Scientist: How does an antibody grip a helical surface where leucine and tyrosine lie beside lysine and arginine, so that it must both bury nonpolar groups and accommodate positive charge? The target is a TetR C-terminal Firmicutes type domain-containing protein from Dubosiella newyorkensis.

Target sequence: MESMMTYESNQKMIAKMTELYGLDTENCKDILMRSCLFLLGIGTMICENHFSYTDEQISQMMKQTVADLVQGAKRRSI

Starting antibody Fv: VH: QVQLVQSGAEVKKPGSSVKVSCKASGGSSSSSSYSISWVRQAPGQGLEWMGGINIKSGKANYAQKFQGRVTITADESTSTAYMELSSLRSEDTAVYYCAREKYIFILGVWGQGTTVTVSS VL: DIQMTQSPSSVSTSVGDRVTITCRASQDIYLFVAWYQQKPGKAPKLLIYDVSTLYSGVPSRFSGSGSGTDFTLTISTLQPEDFATYYCQQDLYLELTFGGGTKVDIK

Structure prediction before any mutation:
């Protein structure tokens, strides 16, 4: 996961997140990393036949997870 | 308790500019944000977000409608934010509020408002 | 850009009545809704954030509910000081947007 944080596309994503959500860079990095790990976990479970989700279900799970992480970050005291 | 005090009412001609100040005073109990927003309200109309600034970083963001006409700045040493609106038109006649975020994007403390009248 | 559609635009009502105001977002905004009260000639005041969390000093007769795209502000027993205009606001991401307002007037 750390190599994903250094890719140019991840840095562009982090910049967009800071502008849209009003969060600092460290919060956005944390959210991006936790979201990527969540998605990889879903993919692993599907590949090992533990879960059966449609693309729409996965997309909704990811959106909800990101929203929950953003809410937590926005309400934490500085 | 934090209080926001804005500069006084202004009467302006079309094509001119106005700069409104917003000074924070009282206790410094900021919680989740260093940001101040500017929100305007035309007579008999609703609330319209214009933009905001993080006082600590100096980074400003603007609503697309005002991009290019509005400049939001801050002076951390005096705890004062400024909003300057240029190329004024009669439809810019409104009350201009500053508001401090209690939480990110949630406007917990509001200034008293500054009436700007643009007369043709 | 997230549009917030508020209804009704006005309601005429009496002290003691239950008032319900709704707000609809143009996309899923999860729980990122705040509500404000504004009296004539005064700045808005924050009432509720995170859909249902009352801001400090707000009476318990105010409540909020909803998720996703549909949100509701309820005043359980209207008091004389509650005649005002109410605004919803999405706080998910920039640019911040407000509903058009609901004026609560005496009947």
């Amino acid at each position: 996961m750390e190599s994903m944080m250094t890719y140019e596309s991840n840095q562009k994503m982090i910049a967009k997140m800071t502008e849209l959500y009003g969060l600092d860079t460290e919060n956005c990095k944390d959210i991006l990393m936790r979201s990527c790990l969540f998605l990889l976990g879903i993919g692993t479970m599907i590949c090992e036949n533990h879960f059966s989700y449609t693309d729409e279900q996965i997309s909704q799970m990811m959106k909800q997870t990101v929203a929950d992480l953003v809410q937590g970050a926005k309400r934490r005291s500085i | 308790q934090v209080q926001l005090v804005q500069s006084g009412a202004e009467v302006k001609k079309p094509g001119s500019s106005v700069k409104v100040s917003c000074k924070a005073s009282g206790g410094s109990s900021s919680s989740s944000s260093y940001s101040i927003s500017w929100v305007r309200q035309a007579p008999g109309q609703g609330l319209e977000w214009m933009g905001g600034i993080n006082i600590k970083s100096g980074k400003a963001n603007y609503a697309q409608k005002f991009q290019g006409r509005v400049t939001i700045t801050a002076d951390e040493s005096t705890s004062t934010a400024y909003m300057e609106l240029s190329s004024l038109r009669s439809e810019d006649t409104a009350v201009y509020y500053c508001a401090r975020e209690k939480y990110i994007f949630i406007l917990g403390v509001w200034g008293q408002g500054t009436t700007v009248t643009v007369s043709s | 850009d997230i549009q917030m559609t508020q209804s009704p635009s006005s309601v005429s009502t009496s002290v003691g009545d239950r008032v319900t105001i709704t707000c609809r977002a143009s996309q899923d905004i999860y729980l990122f809704v705040a509500w404000y009260q504004q009296k004539p000639g005064k700045a808005p005041k924050l009432l509720i954030y995170d859909v249902s969390t009352l801001y400090s000093g707000v009476p318990s007769r105010f409540s909020g509910s909803g998720s996703g795209t549909d949100f509701t502000l309820t005043i359980s027993t209207l008091q004389p000081e509650d005649f005002a205009t109410y605004y919803c606001q999405q706080d998910l991401y920039l640019e911040l947007t407000f509903g058009g307002g609901t004026k609560v007037d005496i009947k």

Colleague: Every structure and outcome here is a prediction, with no binding measurements behind it. Numbering is sequential along each chain. Antibody residues carry VH or VL, and all others belong to the target.

Scientist: The first trial is VL L31G. That leucine only grazes Gln71.

Colleague: It is predicted to be neutral. Glycine makes no lasting contact, so the leucine probably contributes little. The starting design remains the template, our best so far.

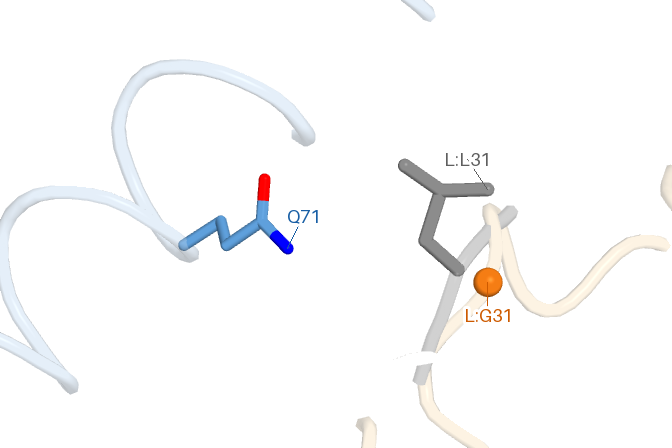
VL L31G near Gln71, with the old side chain gray, the new one orange and target residues blue. These views use one predicted model apiece and draw its polar contacts as dashes; the discussion ignores those that don't recur across predictions.

Scientist: What about VH S31N with VL D91N, L92R and L94Y? VH Ser31 brushes Ser77 and Ile78. VL Asp91 forms a salt bridge with Arg75, VL Leu92 rests on Tyr21, and both make backbone hydrogen bonds to Lys74. VL Leu94 pairs backbones with Leu20.

Colleague: That ranks far lower, with no reliable binding geometry. Removing a negative charge and adding a positive one beside Lys74 and Arg75 is a plausible cause.

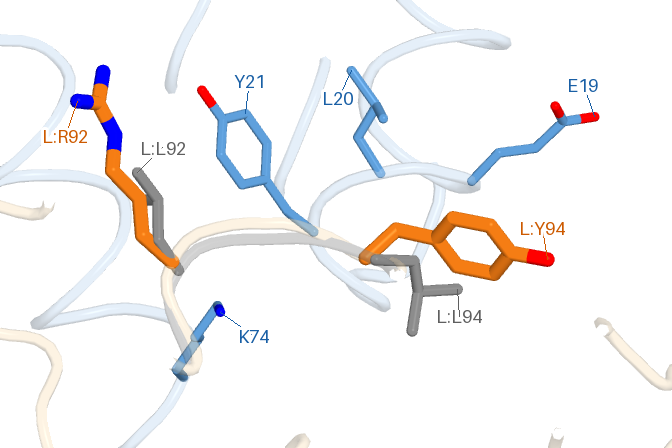
VL L92R and L94Y, laid onto the template's pose, with Glu19, Leu20, Tyr21 and Lys74.

Scientist: And VH K102Q with Y103F? The lysine has no stable contact, while the tyrosine lies against Arg75.

Colleague: The pair is expected to hurt. Neither new residue holds a contact. Lost packing on Arg75 may matter, but either mutation could be responsible.

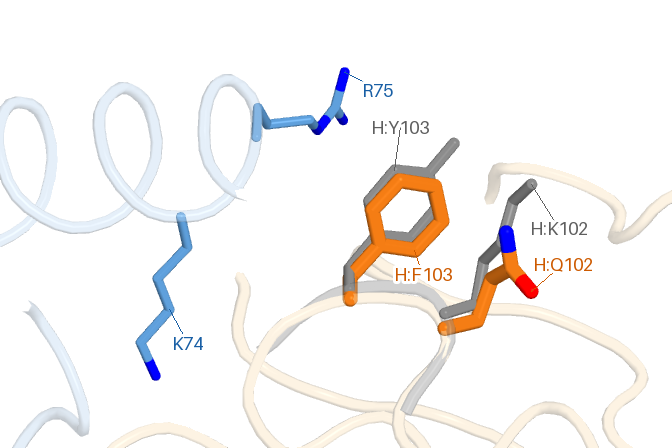
VH Y103F and K102Q with Lys74 and Arg75.

Scientist: Suppose VH Y103F comes with VL F32M, L92F and Y93V. VL Phe32 covers Ala67, Val70, Gln71 and Lys74. VL Leu92 meets Tyr21 and Lys74, and VL Tyr93 meets Leu20 and Tyr21.

Colleague: This ranks higher, and all four enter the template. VH Phe103 keeps the Arg75 contact here, and VL Met32 packs only on Gln71. VL Phe92 and Val93 retain their predecessors' partners. An aromatic ring may suit Tyr21, though no mutation is isolated.

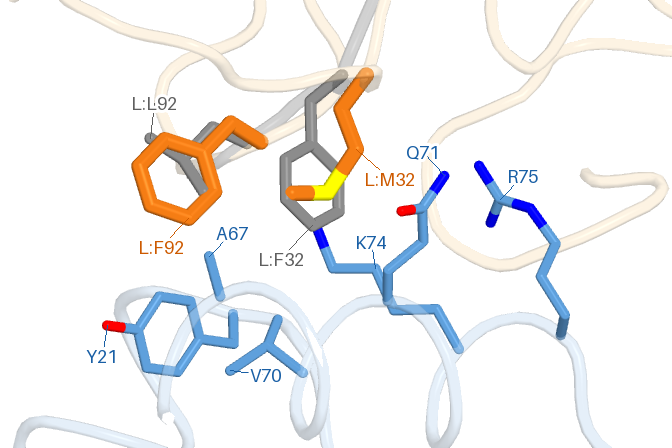
VL F32M and L92F with Tyr21, Ala67, Val70, Gln71, Lys74 and Arg75.

Scientist: Next come VL D50S, D91H, F92V and V93I. Both aspartates pair with Arg75, VL Asp50 also hydrogen-bonds to Gln71, and the other two cover Leu20 and Tyr21 between them.

Colleague: The calculation strongly disfavors this and finds no dependable pose. Arg75 loses both acidic partners, which probably outweighs the rest.

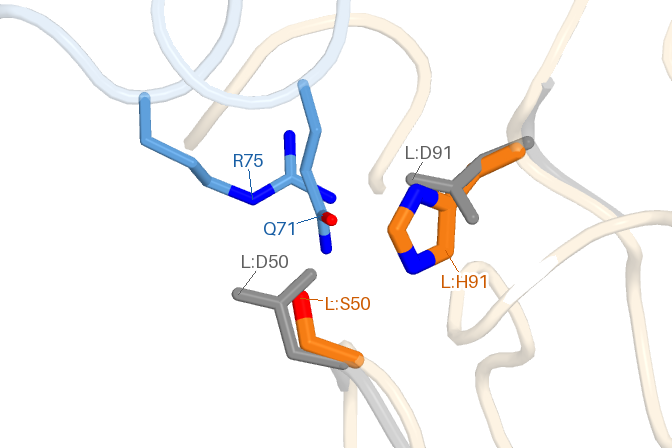
VL D50S and D91H, laid onto the template's pose, with Gln71 and Arg75.

Scientist: What if VL M32F and F92L restore the original residues where methionine meets Gln71 and phenylalanine meets Tyr21 and Lys74?

Colleague: It ranks lower. VL Leu92 keeps those partners and VL Phe32 spreads over Val70, Gln71 and Lys74, but VL Asp50 loses its bond to Gln71. The methionine and phenylalanine appear useful as a pair, perhaps by leaving room for that bond.

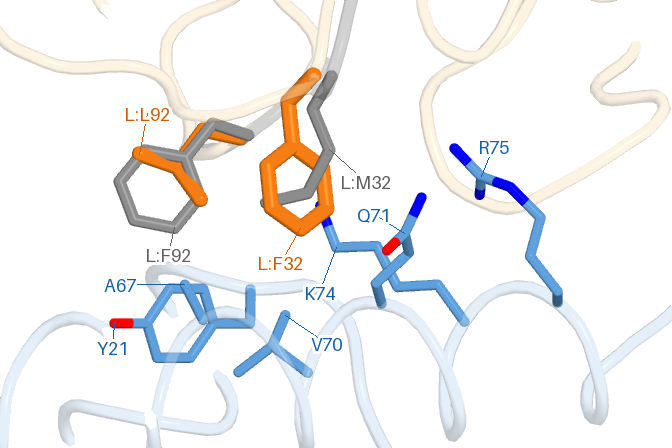
VL M32F and F92L with Tyr21, Ala67, Val70, Gln71, Lys74 and Arg75.

Scientist: VH F105G removes a ring that sits against Tyr21, Gly22 and Lys74. How does that fare?

Colleague: It is predicted to be beneficial and joins the template. Glycine has no steady contact, and packing is lost between VH Ile104 and Gly22 and between VL Val93 and Tyr21. However, VH Ser33 gains Ile78, VL Phe92 gains Ala67 and VL Leu94 gains Gly22. Removing the ring may let neighboring loops settle.

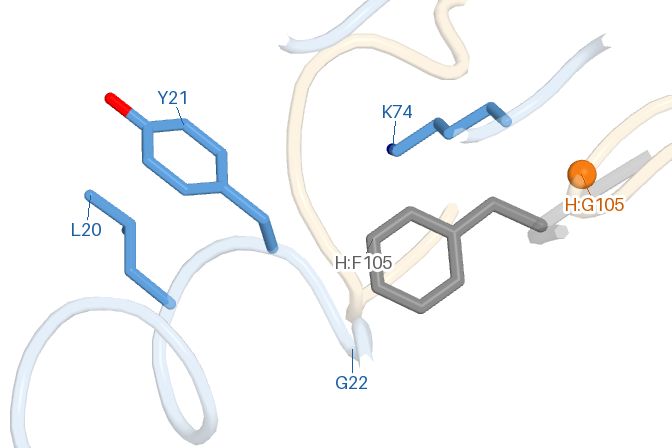
VH F105G with Leu20, Tyr21, Gly22 and Lys74.

Scientist: Consider VH I104L with VL Y30L, D91R and L94A. VH Ile104 touches Lys74 and Ser77, VL Tyr30 touches Gln64 and Ala67, VL Asp91 pairs with Arg75, and VL Leu94 meets Leu20 and Gly22.

Colleague: These are expected to hurt badly, and no convincing pose emerges. Placing arginine opposite Arg75 likely turns attraction into repulsion, although the smaller side chains may contribute.

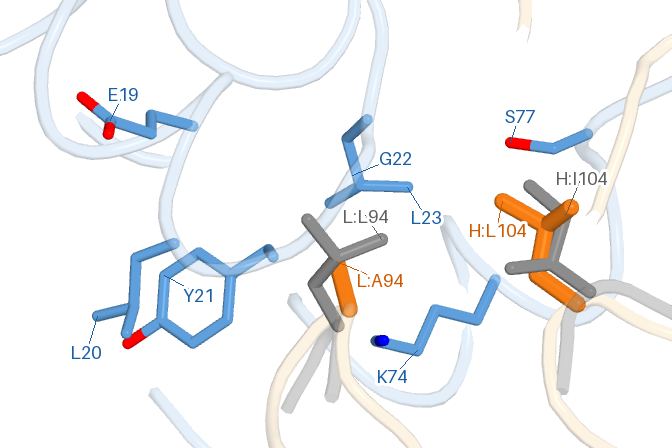
VH I104L and VL L94A with Glu19 through Leu23, Lys74 and Ser77.

Scientist: How about VL Y30L with F92S? The tyrosine lies on Gln64 and Ala67, and the phenylalanine contacts Tyr21, Ala67 and Lys74.

Colleague: They rank much lower. VL Leu30 keeps only Ala67, and VL Ser92 hardly reaches Tyr21 or Lys74. Losing both rings presumably leaves too little surface buried.

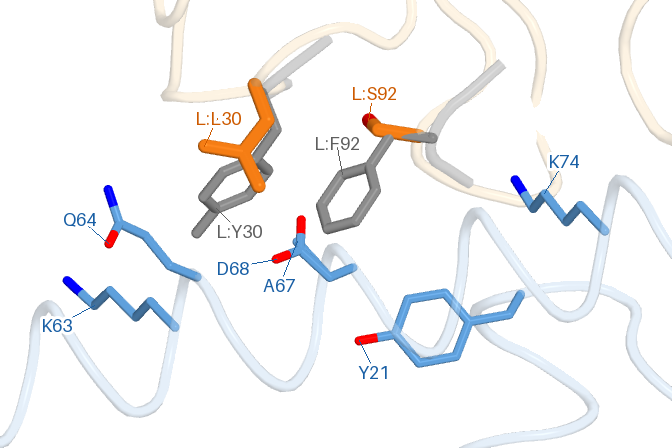
VL F92S and Y30L with Tyr21, Lys63, Gln64, Ala67, Asp68 and Lys74.

Scientist: Then take VH Y34I and I106L with VL D50H and L94N. In order, the old residues meet Ile78, Arg75, Gln71 and Arg75, and Leu20 and Gly22.

Colleague: The set is predicted to be strongly deleterious. VH Ile34 keeps Ile78 and VL Asn94 keeps the backbone bond, but VH Leu106 loses Arg75. VL His50 hydrogen-bonds to Arg75, yet both salt bridges disappear, which probably explains much of the drop.

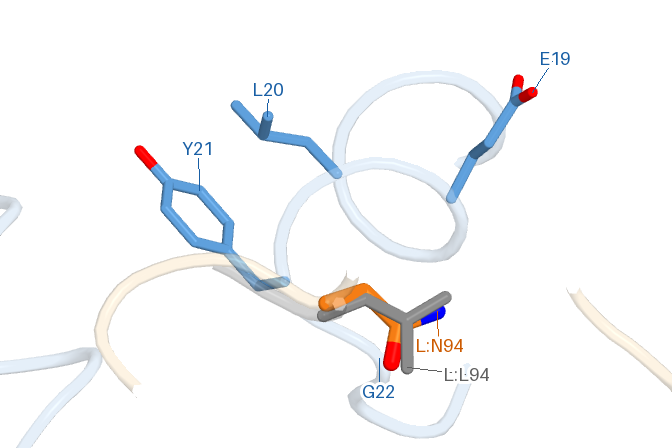
VL L94N with Glu19, Leu20, Tyr21 and Gly22.

Scientist: What of VH I104E and VL M32N, replacing nonpolar contacts with Lys74 and Ser77, and with Gln71, respectively?

Colleague: The calculation disfavors them. VH Glu104 packs on Lys74 without a salt bridge, and VL Asn32 hydrogen-bonds to Gln71. VH Ser33 loses Ile78 and VH Ile106 loses Arg75. The added polarity apparently cannot repay the lost packing.

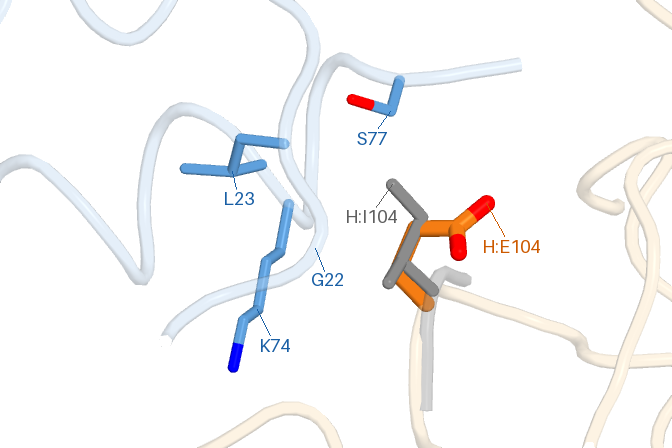
VH I104E with Gly22, Leu23, Lys74 and Ser77.

Scientist: Now VL L31G returns with E95P. The leucine skims Gln71, and the glutamate has no stable target contact.

Colleague: This ranks higher and becomes the template. Neither new residue makes a substantial contact, but VL Val93 regains Tyr21. Proline may steady that loop. L31G was neutral earlier, though in another template, so the credit remains uncertain.

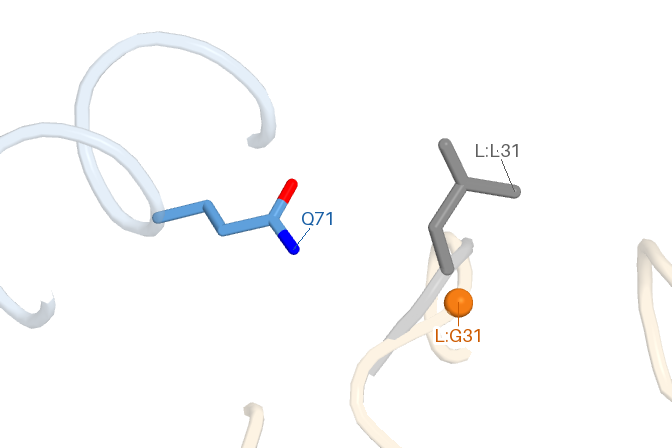
VL L31G with Gln71.

Scientist: And VH S32P with VL G31Y, D50E and L94I? VH Ser32 brushes Ile78, VL Gly31 brushes Gln71, VL Asp50 bonds to Gln71 and Arg75, and VL Leu94 meets Leu20 and Gly22.

Colleague: That is expected to hurt. VL Tyr31 gains a hydrogen bond to Asp68, and VL Glu50 retains both bonds. But VL Asp91 loses its salt bridge, VH Ile106 leaves Arg75, and VL Ile94 stops packing on Leu20. The longer acid may disturb the arrangement around Arg75.

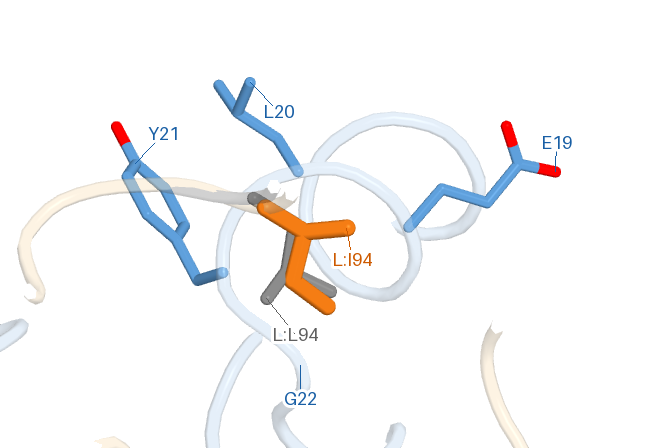
VL L94I with Glu19, Leu20, Tyr21 and Gly22.

Scientist: What happens with VH S32I, S33Y and I106M plus VL M32S? The serines lie by Ile78, the isoleucine on Arg75 and the methionine on Gln71.

Colleague: The design ranks far lower. VH Tyr33 reaches Leu23, Ser77 and Asn27, but VH Met106 loses Arg75 and VL Ser32 only grazes Gln71. New peripheral contacts seem unable to replace central ones.

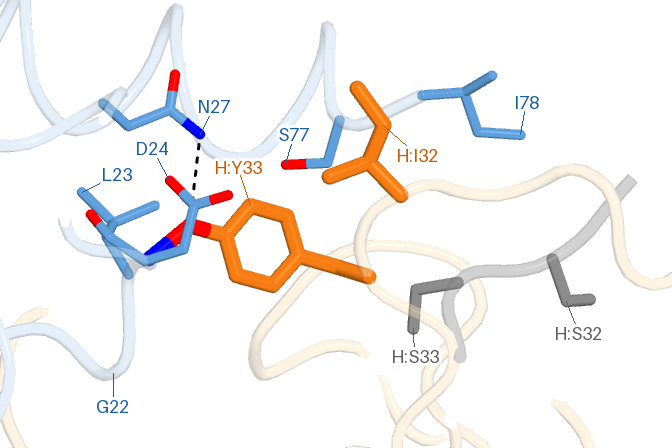
VH S33Y and S32I, with the old binder laid onto the new pose, near Gly22, Leu23, Asp24, Asn27, Ser77 and Ile78.

Scientist: Take VH S32A, F103V and I106Y with VL G31N. VH Phe103 and Ile106 both press on Arg75, while VH Ser32 skims Ile78 and VL Gly31 skims Gln71.

Colleague: They are heavily disfavored by the calculation. Of the new residues, only VH Val103 holds a contact, with Arg75. Poorer packing around that arginine is a likely cause.

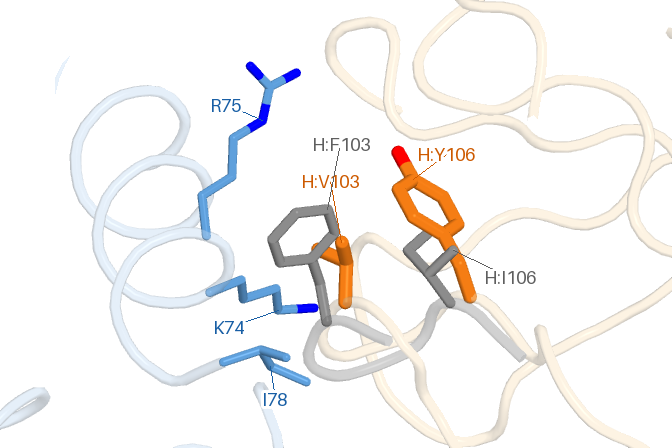
VH F103V and I106Y with Lys74, Arg75 and Ile78.

Scientist: And VL Y30I with D50N? The tyrosine spans Lys63, Gln64 and Ala67, and the aspartate bonds to Gln71 and Arg75.

Colleague: The pair is predicted to be highly deleterious. VL Ile30 meets only Ala67 and Gln71, and VL Asn50 offers Arg75 a hydrogen bond without the charge. Both losses could matter.

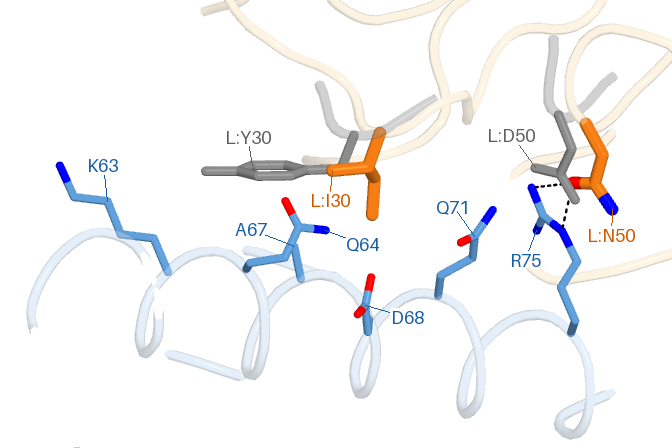
VL Y30I and D50N with Lys63, Gln64, Ala67, Asp68, Gln71 and Arg75.

Scientist: Which design comes out best overall?

Colleague: The template carrying VH Y103F and F105G with VL L31G, F32M, L92F, Y93V and E95P. It ranks far higher than the start, and its predicted interface is confident.

Final sequence: VH: QVQLVQSGAEVKKPGSSVKVSCKASGGSSSSSSYSISWVRQAPGQGLEWMGGINIKSGKANYAQKFQGRVTITADESTSTAYMELSSLRSEDTAVYYCAREKFIGILGVWGQGTTVTVSS VL: DIQMTQSPSSVSTSVGDRVTITCRASQDIYGMVAWYQQKPGKAPKLLIYDVSTLYSGVPSRFSGSGSGTDFTLTISTLQPEDFATYYCQQDFVLPLTFGGGTKVDIK

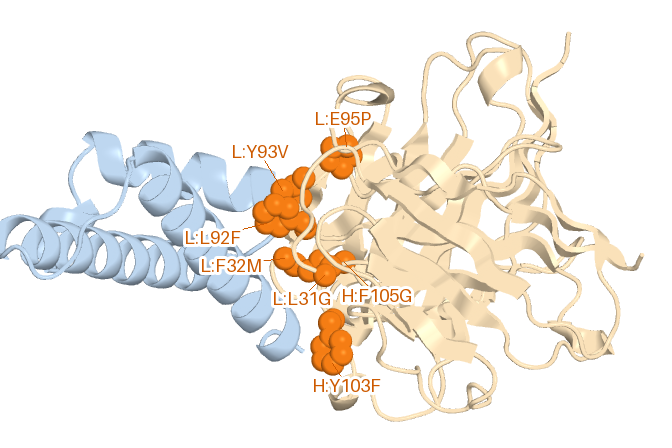
The final complex, with the target pale blue, the binder pale orange and side chains that differ from the start as orange spheres.

Scientist: So what does this target want from a binder?

Colleague: The predictions favor surrounding Arg75 with two short acids, VL Asp50 and Asp91, and nonpolar packing from VH Phe103 and Ile106. They favor rings at VL 30, along the Lys63 to Ala67 stretch, and at VL 92, against Tyr21. VL Met32 packs on Gln71, VH Ile104 on Lys74, and VL Val93 and Leu94 on Leu20, with backbone bonds to Leu20 and Lys74 anchoring that VL loop. Glycine is preferred to phenylalanine at VH 105, and proline may help at VL 95.

Most of this evidence comes from combined mutations. With that caution, the predictions argue against neutralizing either aspartate, adding positive charge near Lys74 and Arg75, shrinking the two VL rings, or trading central packing for new polar contacts.